Interviewer: The target is an acylphosphatase from Campylobacterales, and the binder is a nanobody.

Target sequence: MKRYRCIVKGVVQGVWYRKHVAEAAEAAGFLGYVQNLPDGSVEAVADMEAERLEEFEKILKKGSPLSQVESIVCEEVPYDTPFHDFRIVR

Starting nanobody: EVKLVESGGGLVQPGGSLRLSCAASGSSFILFVMGWYRQTPGKQRDLVADIFSSGKTNYGDSVKGRFTISRDNTKNTVYLQMNSLKPEDTAVYYCYGYYIYSDAYWGQGTQVTVSS

Predicted starting complex, target first:
Amino acid sequence: MKRYRCIVKGVVQGVWYRKHVAEAAEAAGFLGYVQNLPDGSVEAVADMEAERLEEFEKILKKGSPLSQVESIVCEEVPYDTPFHDFRIVR
Amino acid sequence: EVKLVESGGGLVQPGGSLRLSCAASGSSFILFVMGWYRQTPGKQRDLVADIFSSGKTNYGDSVKGRFTISRDNTKNTVYLQMNSLKPEDTAVYYCYGYYIYSDAYWGQGTQVTVSS
């Protein structure tokens, strides 16, 4: 079990991106959060086995019907207090 | 291959109502999301409403309180009840849907015209 922090850039704010990602991530059994960043990007943080990172990236790339993802950069970060759901952070 | 087929568009007077339907054919699984966006000539696409297989919904601010989305998961069909229609609601309404890991499927659109 590892923690990944992903930064998603593109048309990802104001298009229901976090709502769609959070629902998909929860349905797929991921635990973590998504948050809008001030620069217009989205931060997505989730706990998973490394083999599942590709699945999580597919969710981030799909986003929402009108989102346009230009880049996703994920990195492993220190594992901290476990998440118990997948939520939208404001 | 999944195909989305819209119906229920037409001409209606201001203050009237219409009910849109969108059915997914060729699908053996419940779609994770179904919903609509609309396109008015010369304007950006506008997210209208969608509904997740869980029952959670999203509405655009301009339609909240007037439109109601619902779905029948046994038929992979989504419905949009549009009440208190305004001339500003005139657009082509496109159905969309996707599975949790898939790209979106798009309908071909149905015209809604609100005019005296």

Where is the site?

Designer: It spans a helical surface, including the target's His20, Glu23 and Lys62, and loops bearing Trp16 and Pro65. Numbering is sequential along each chain, not by antibody convention. All structures and binding effects here are computed estimates, not measurements.

Interviewer: The binder's Tyr101, in CDR3, rests against the target's Glu55, Lys58 and Ile59. Is Tyr101 to Phe a gain-of-affinity mutation?

Designer: No, predicted affinity is essentially unchanged, so the parent, our best design so far, stays. Phe keeps those contacts, suggesting the ring suffices.

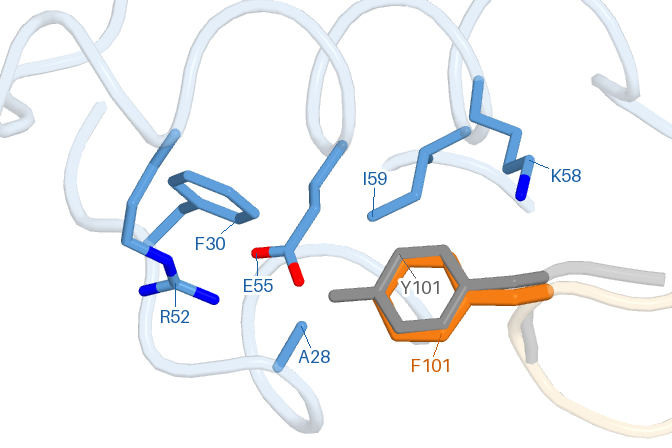
Tyr101 to Phe near Glu55, Lys58 and Ile59, with the old side chain gray, the new orange and target residues blue. Throughout, dashed lines are the polar contacts of just the one model drawn; the description keeps to bonds found in a majority of the models.

Interviewer: Ala104, in CDR3, only grazes the target's Lys62. Can the Ala104 to Tyr variant out-bind the parent?

Designer: It is predicted to, and becomes the parent. Tyr lies against Lys62, Ser64 and Pro65 and hydrogen-bonds to the backbone there, probably covering surface that alanine cannot reach.

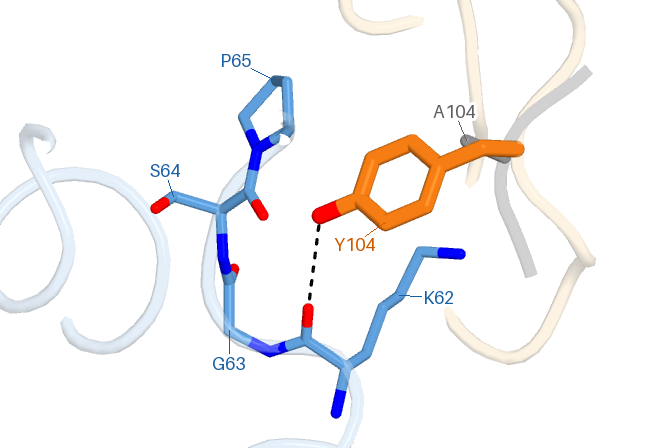
Ala104 to Tyr beside the target's Lys62 through Pro65.

Interviewer: Asn58, in CDR2, touches the target's Trp16. How does binding shift with Asn58 to Asp?

Designer: Upward, in the prediction, so Asp is carried forward too. It keeps Trp16 and adds a salt bridge to the target's Lys19, the likely source of the gain.

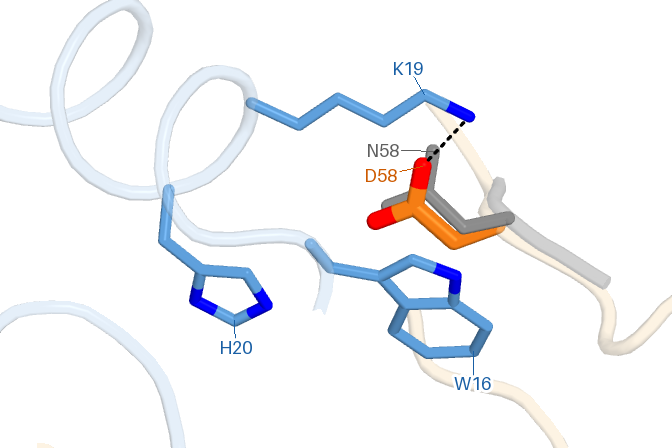
Asn58 to Asp near the target's Trp16 and Lys19.

Interviewer: Consider Tyr96 to Phe, where CDR3 meets the target's Pro65. Does it raise, lower or preserve binding?

Designer: It lowers predicted binding sharply, and Tyr stays. Phe still meets Pro65, so the contacts don't explain the drop.

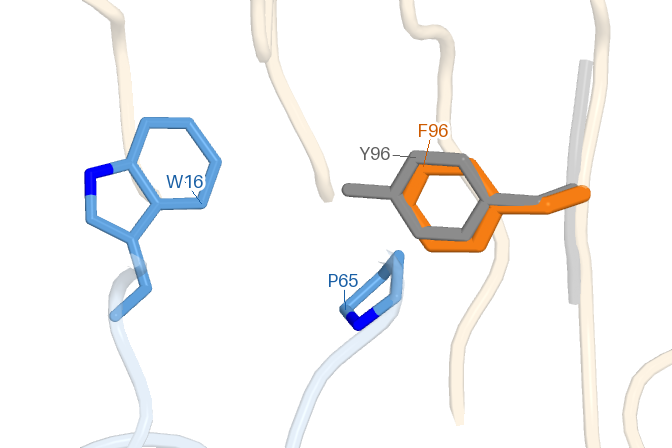
Tyr96 to Phe near the target's Trp16 and Pro65.

Interviewer: In this parent, Tyr101 also hydrogen-bonds to the target's Glu55. Would Tyr101 to Phe now be a stronger or weaker candidate?

Designer: Neither; it is predicted to be equivalent, and Tyr stays. Phe loses that bond and touches Ala28, Glu55 and Ile59. The hydroxyl again looks dispensable.

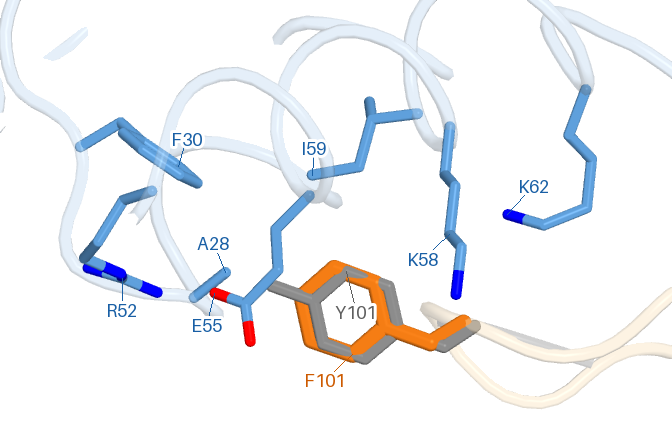
Tyr101 to Phe near the target's Ala28, Glu55 and Ile59.

Interviewer: Tyr104 covers the target's Lys62, Ser64 and Pro65, bonding to the Gly63 and Ser64 backbone. Would one anticipate weaker binding from Tyr104 to Phe?

Designer: No, comparable binding is expected, and the parent stands. The hydrogen bonds go but the packing remains, so the gain over alanine probably comes from the ring.

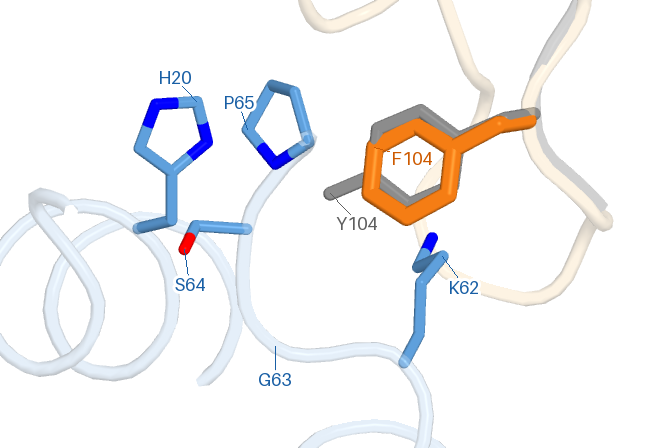
Tyr104 to Phe beside the target's Lys62, Ser64 and Pro65.

Interviewer: Phe52, in CDR2, sits against the target's His20 and Glu23. Does Phe52 to Leu gain affinity?

Designer: No, predicted affinity falls steeply, so Phe stays. Leu keeps Glu23 but loses His20, and the nanobody shifts position. A flat aromatic ring may be what seats it against the histidine.

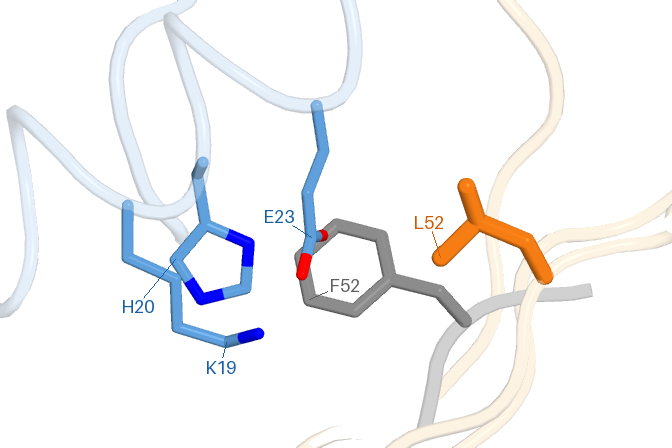
Phe52 to Leu near the target's His20 and Glu23.

Interviewer: Asp50, in CDR2, touches the target's Trp16 and hydrogen-bonds to His20. Can Asp50 to Tyr out-bind the parent?

Designer: No, it is predicted to fall far short and is dropped. Tyr touches both residues but lacks the hydrogen bond, and the binder's Val33 and Tyr98 lose contacts with His20. The ring probably crowds a spot suited to a small acid.

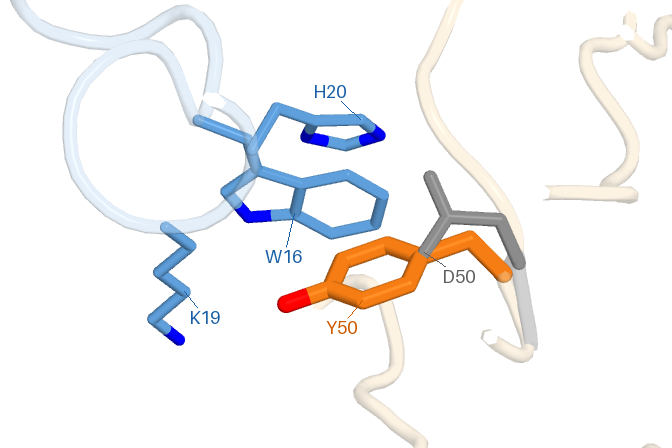
Asp50 to Tyr near the target's Trp16 and His20.

Interviewer: Asp58 touches the target's Trp16 and pairs with Lys19. Which way does binding move with Asp58 to Trp?

Designer: Far downward, as modelled, so Asp stays. Trp reaches both residues but cannot form the salt bridge. Charge appears more useful here than bulk.

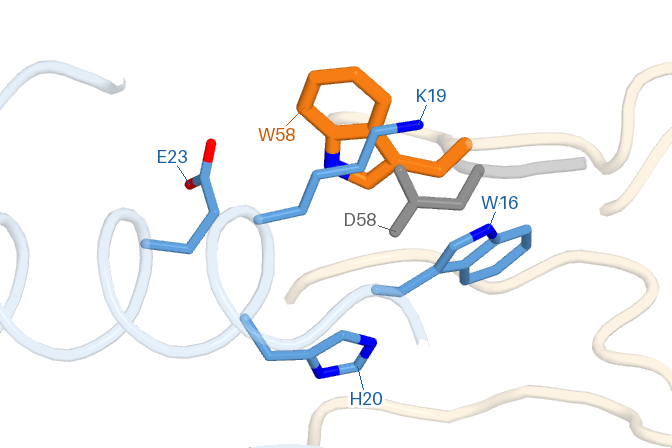
Asp58 to Trp near the target's Trp16 and Lys19.

Interviewer: Take Tyr59 to His, at a CDR2 position that just brushes the target's Trp16. Is binding raised, lowered or preserved?

Designer: Lowered, by prediction, and Tyr stays. His is equally peripheral. The binder's Phe32 loses its helix contacts, but the link to this mutation is unclear.

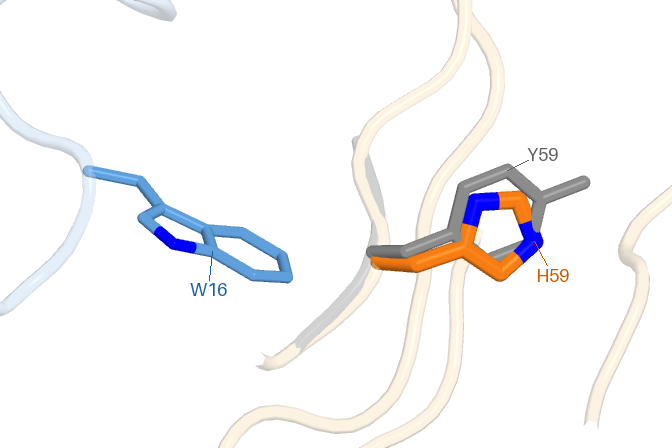
Tyr59 to His near the target's Trp16.

Interviewer: Phe29, in CDR1, has no stable target contact. Tyr98, in CDR3, touches Lys62 and His20, hydrogen-bonding to the latter. Would Phe29 to Arg with Tyr98 to Ser be stronger or weaker?

Designer: Stronger, the prediction suggests, and the pair enters the parent. Arg29 makes no lasting contact either. Ser98 hydrogen-bonds to Lys62, while the binder's Tyr104 now bonds to His20 and its Ser54 to Glu23. The smaller serine may make room for Tyr104, but neither mutation can be credited alone.

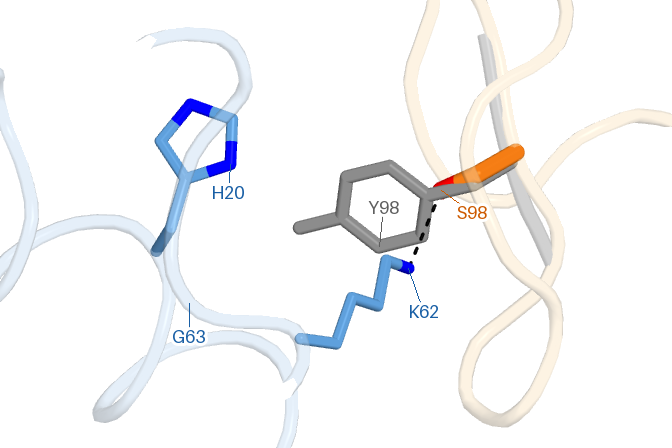
Tyr98 to Ser near the target's His20 and Lys62.

Interviewer: Tyr59 still only skims the target's Trp16. Would one expect Tyr59 to Asn to bind less well than this new parent?

Designer: No, similar binding is expected, and Tyr stays. Asn remains marginal, and a new bond from the binder's Thr57 backbone to Lys19 brings no evident benefit.

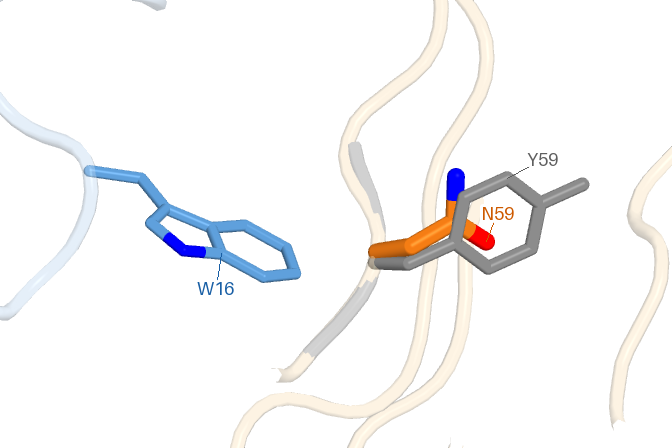
Tyr59 to Asn near the target's Trp16.

Interviewer: Phe32, in CDR1, lies across the target's Glu23, Ala24 and Ala27. Is Phe32 to Met an affinity gain?

Designer: No, computed affinity holds level, and Phe stays. Met keeps only Ala24, so the ring's wider coverage seems to add little.

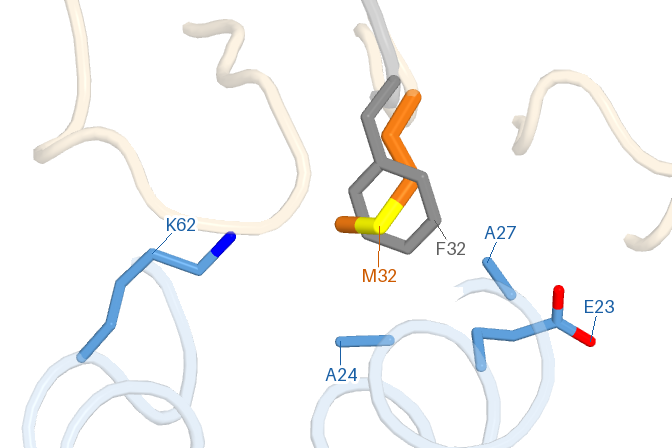
Phe32 to Met near the target's Glu23, Ala24 and Ala27.

Interviewer: Back at the fringe of the target's Trp16, can Tyr59 to Glu beat the parent?

Designer: No, it is a predicted tie, leaving the parent unchanged. Glu hardly reaches Trp16 either, which may explain its tolerance, though not the loss with His.

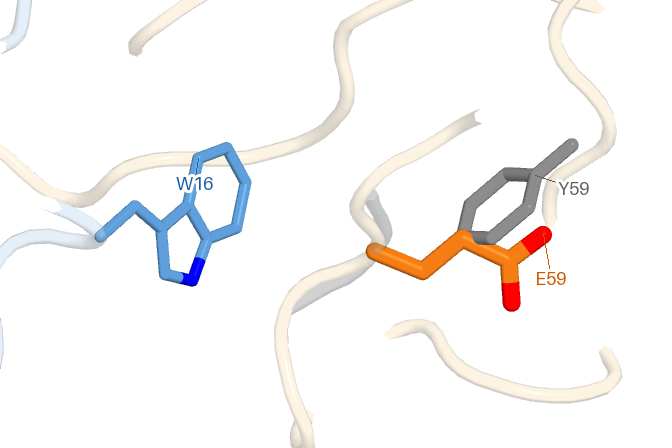
Tyr59 to Glu near the target's Trp16.

Interviewer: Ile100, in CDR3, contacts the target's Ala27 and Ile59, and its backbone bonds to Lys62. Does binding shift with Ile100 to Val?

Designer: Not appreciably in the prediction, so Ile stays. Val trades Ala27 for Ala24 and keeps the rest. Either branched side chain seems to suit this nonpolar patch.

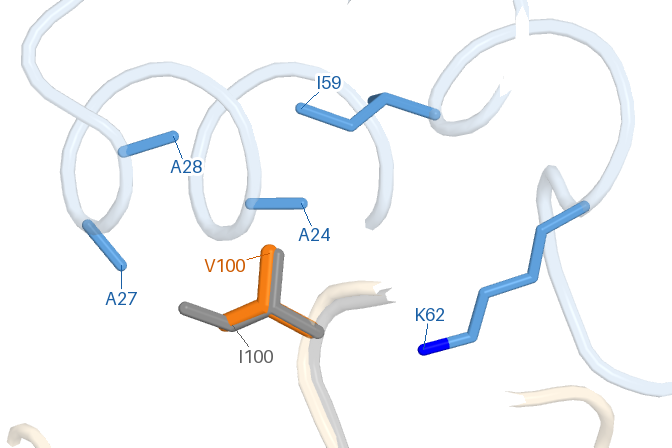
Ile100 to Val near the target's Ala24, Ala27 and Ile59.

Interviewer: Consider Phe32 to Leu, again over the target's Glu23, Ala24 and Ala27. What happens to binding?

Designer: It is predicted to be preserved, and Phe stays. Like Met, Leu touches only Ala24, so modest hydrophobic contact apparently suffices.

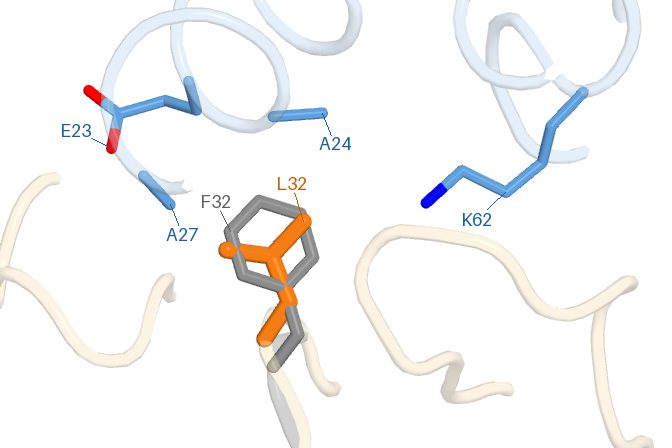
Phe32 to Leu near the target's Glu23, Ala24 and Ala27.

Interviewer: Phe52 meets the target's His20 and Glu23, and Tyr96 meets Pro65. Would Phe52 to Tyr with Tyr96 to Met be a stronger or weaker candidate?

Designer: Neither; the predictions are about equal, and the parent stands. Tyr52 hydrogen-bonds to His20 and keeps Glu23, while Met96 keeps Pro65. The mutations could offset each other, but in this pairing position 96 manages without a hydroxyl, leaving the loss with Phe unexplained.

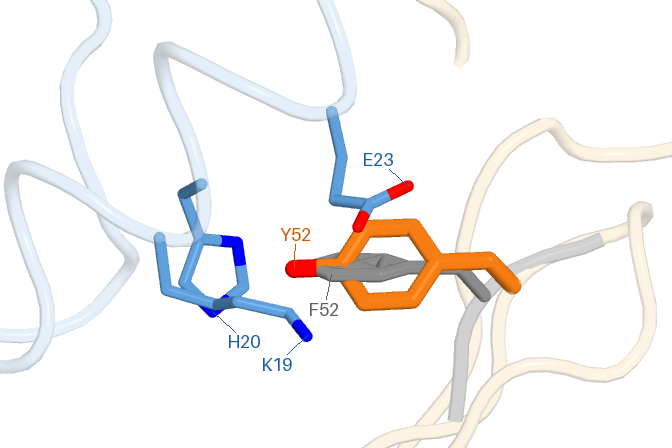
Phe52 to Tyr near the target's His20 and Glu23.

Interviewer: Which design is best overall?

Designer: The one combining Ala104 to Tyr, Asn58 to Asp, Phe29 to Arg and Tyr98 to Ser. It is predicted to bind far better than the start, with a confidently modelled interface.

Final sequence: EVKLVESGGGLVQPGGSLRLSCAASGSSRILFVMGWYRQTPGKQRDLVADIFSSGKTDYGDSVKGRFTISRDNTKNTVYLQMNSLKPEDTAVYYCYGSYIYSDYYWGQGTQVTVSS

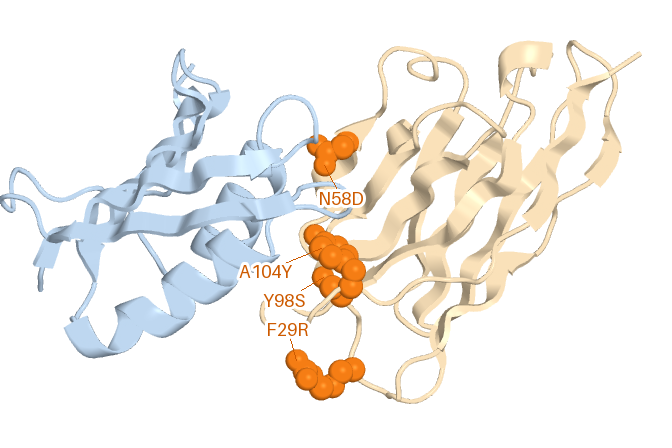
The final complex, with the target pale blue, the binder pale orange and side chains differing from the start as orange spheres.

Interviewer: What does this target want from a binder?

Designer: The predictions favor a small acid at binder position 50 and an aromatic ring at 52, both facing the target's His20. They also favor Asp58 opposite Lys19 and an aromatic ring at 104 over Lys62, Ser64 and Pro65. Ser98 is favored together with Arg29. The framework's Leu47 and Trp106, along with Tyr96, cover the target's loops.

Positions 32, 100 and 101 accept the hydrophobic alternatives tried, and the hydroxyls at 101 and 104 appear optional. The predictions argue against large rings at 50 or 58, Leu at 52, Phe at 96 and His at 59.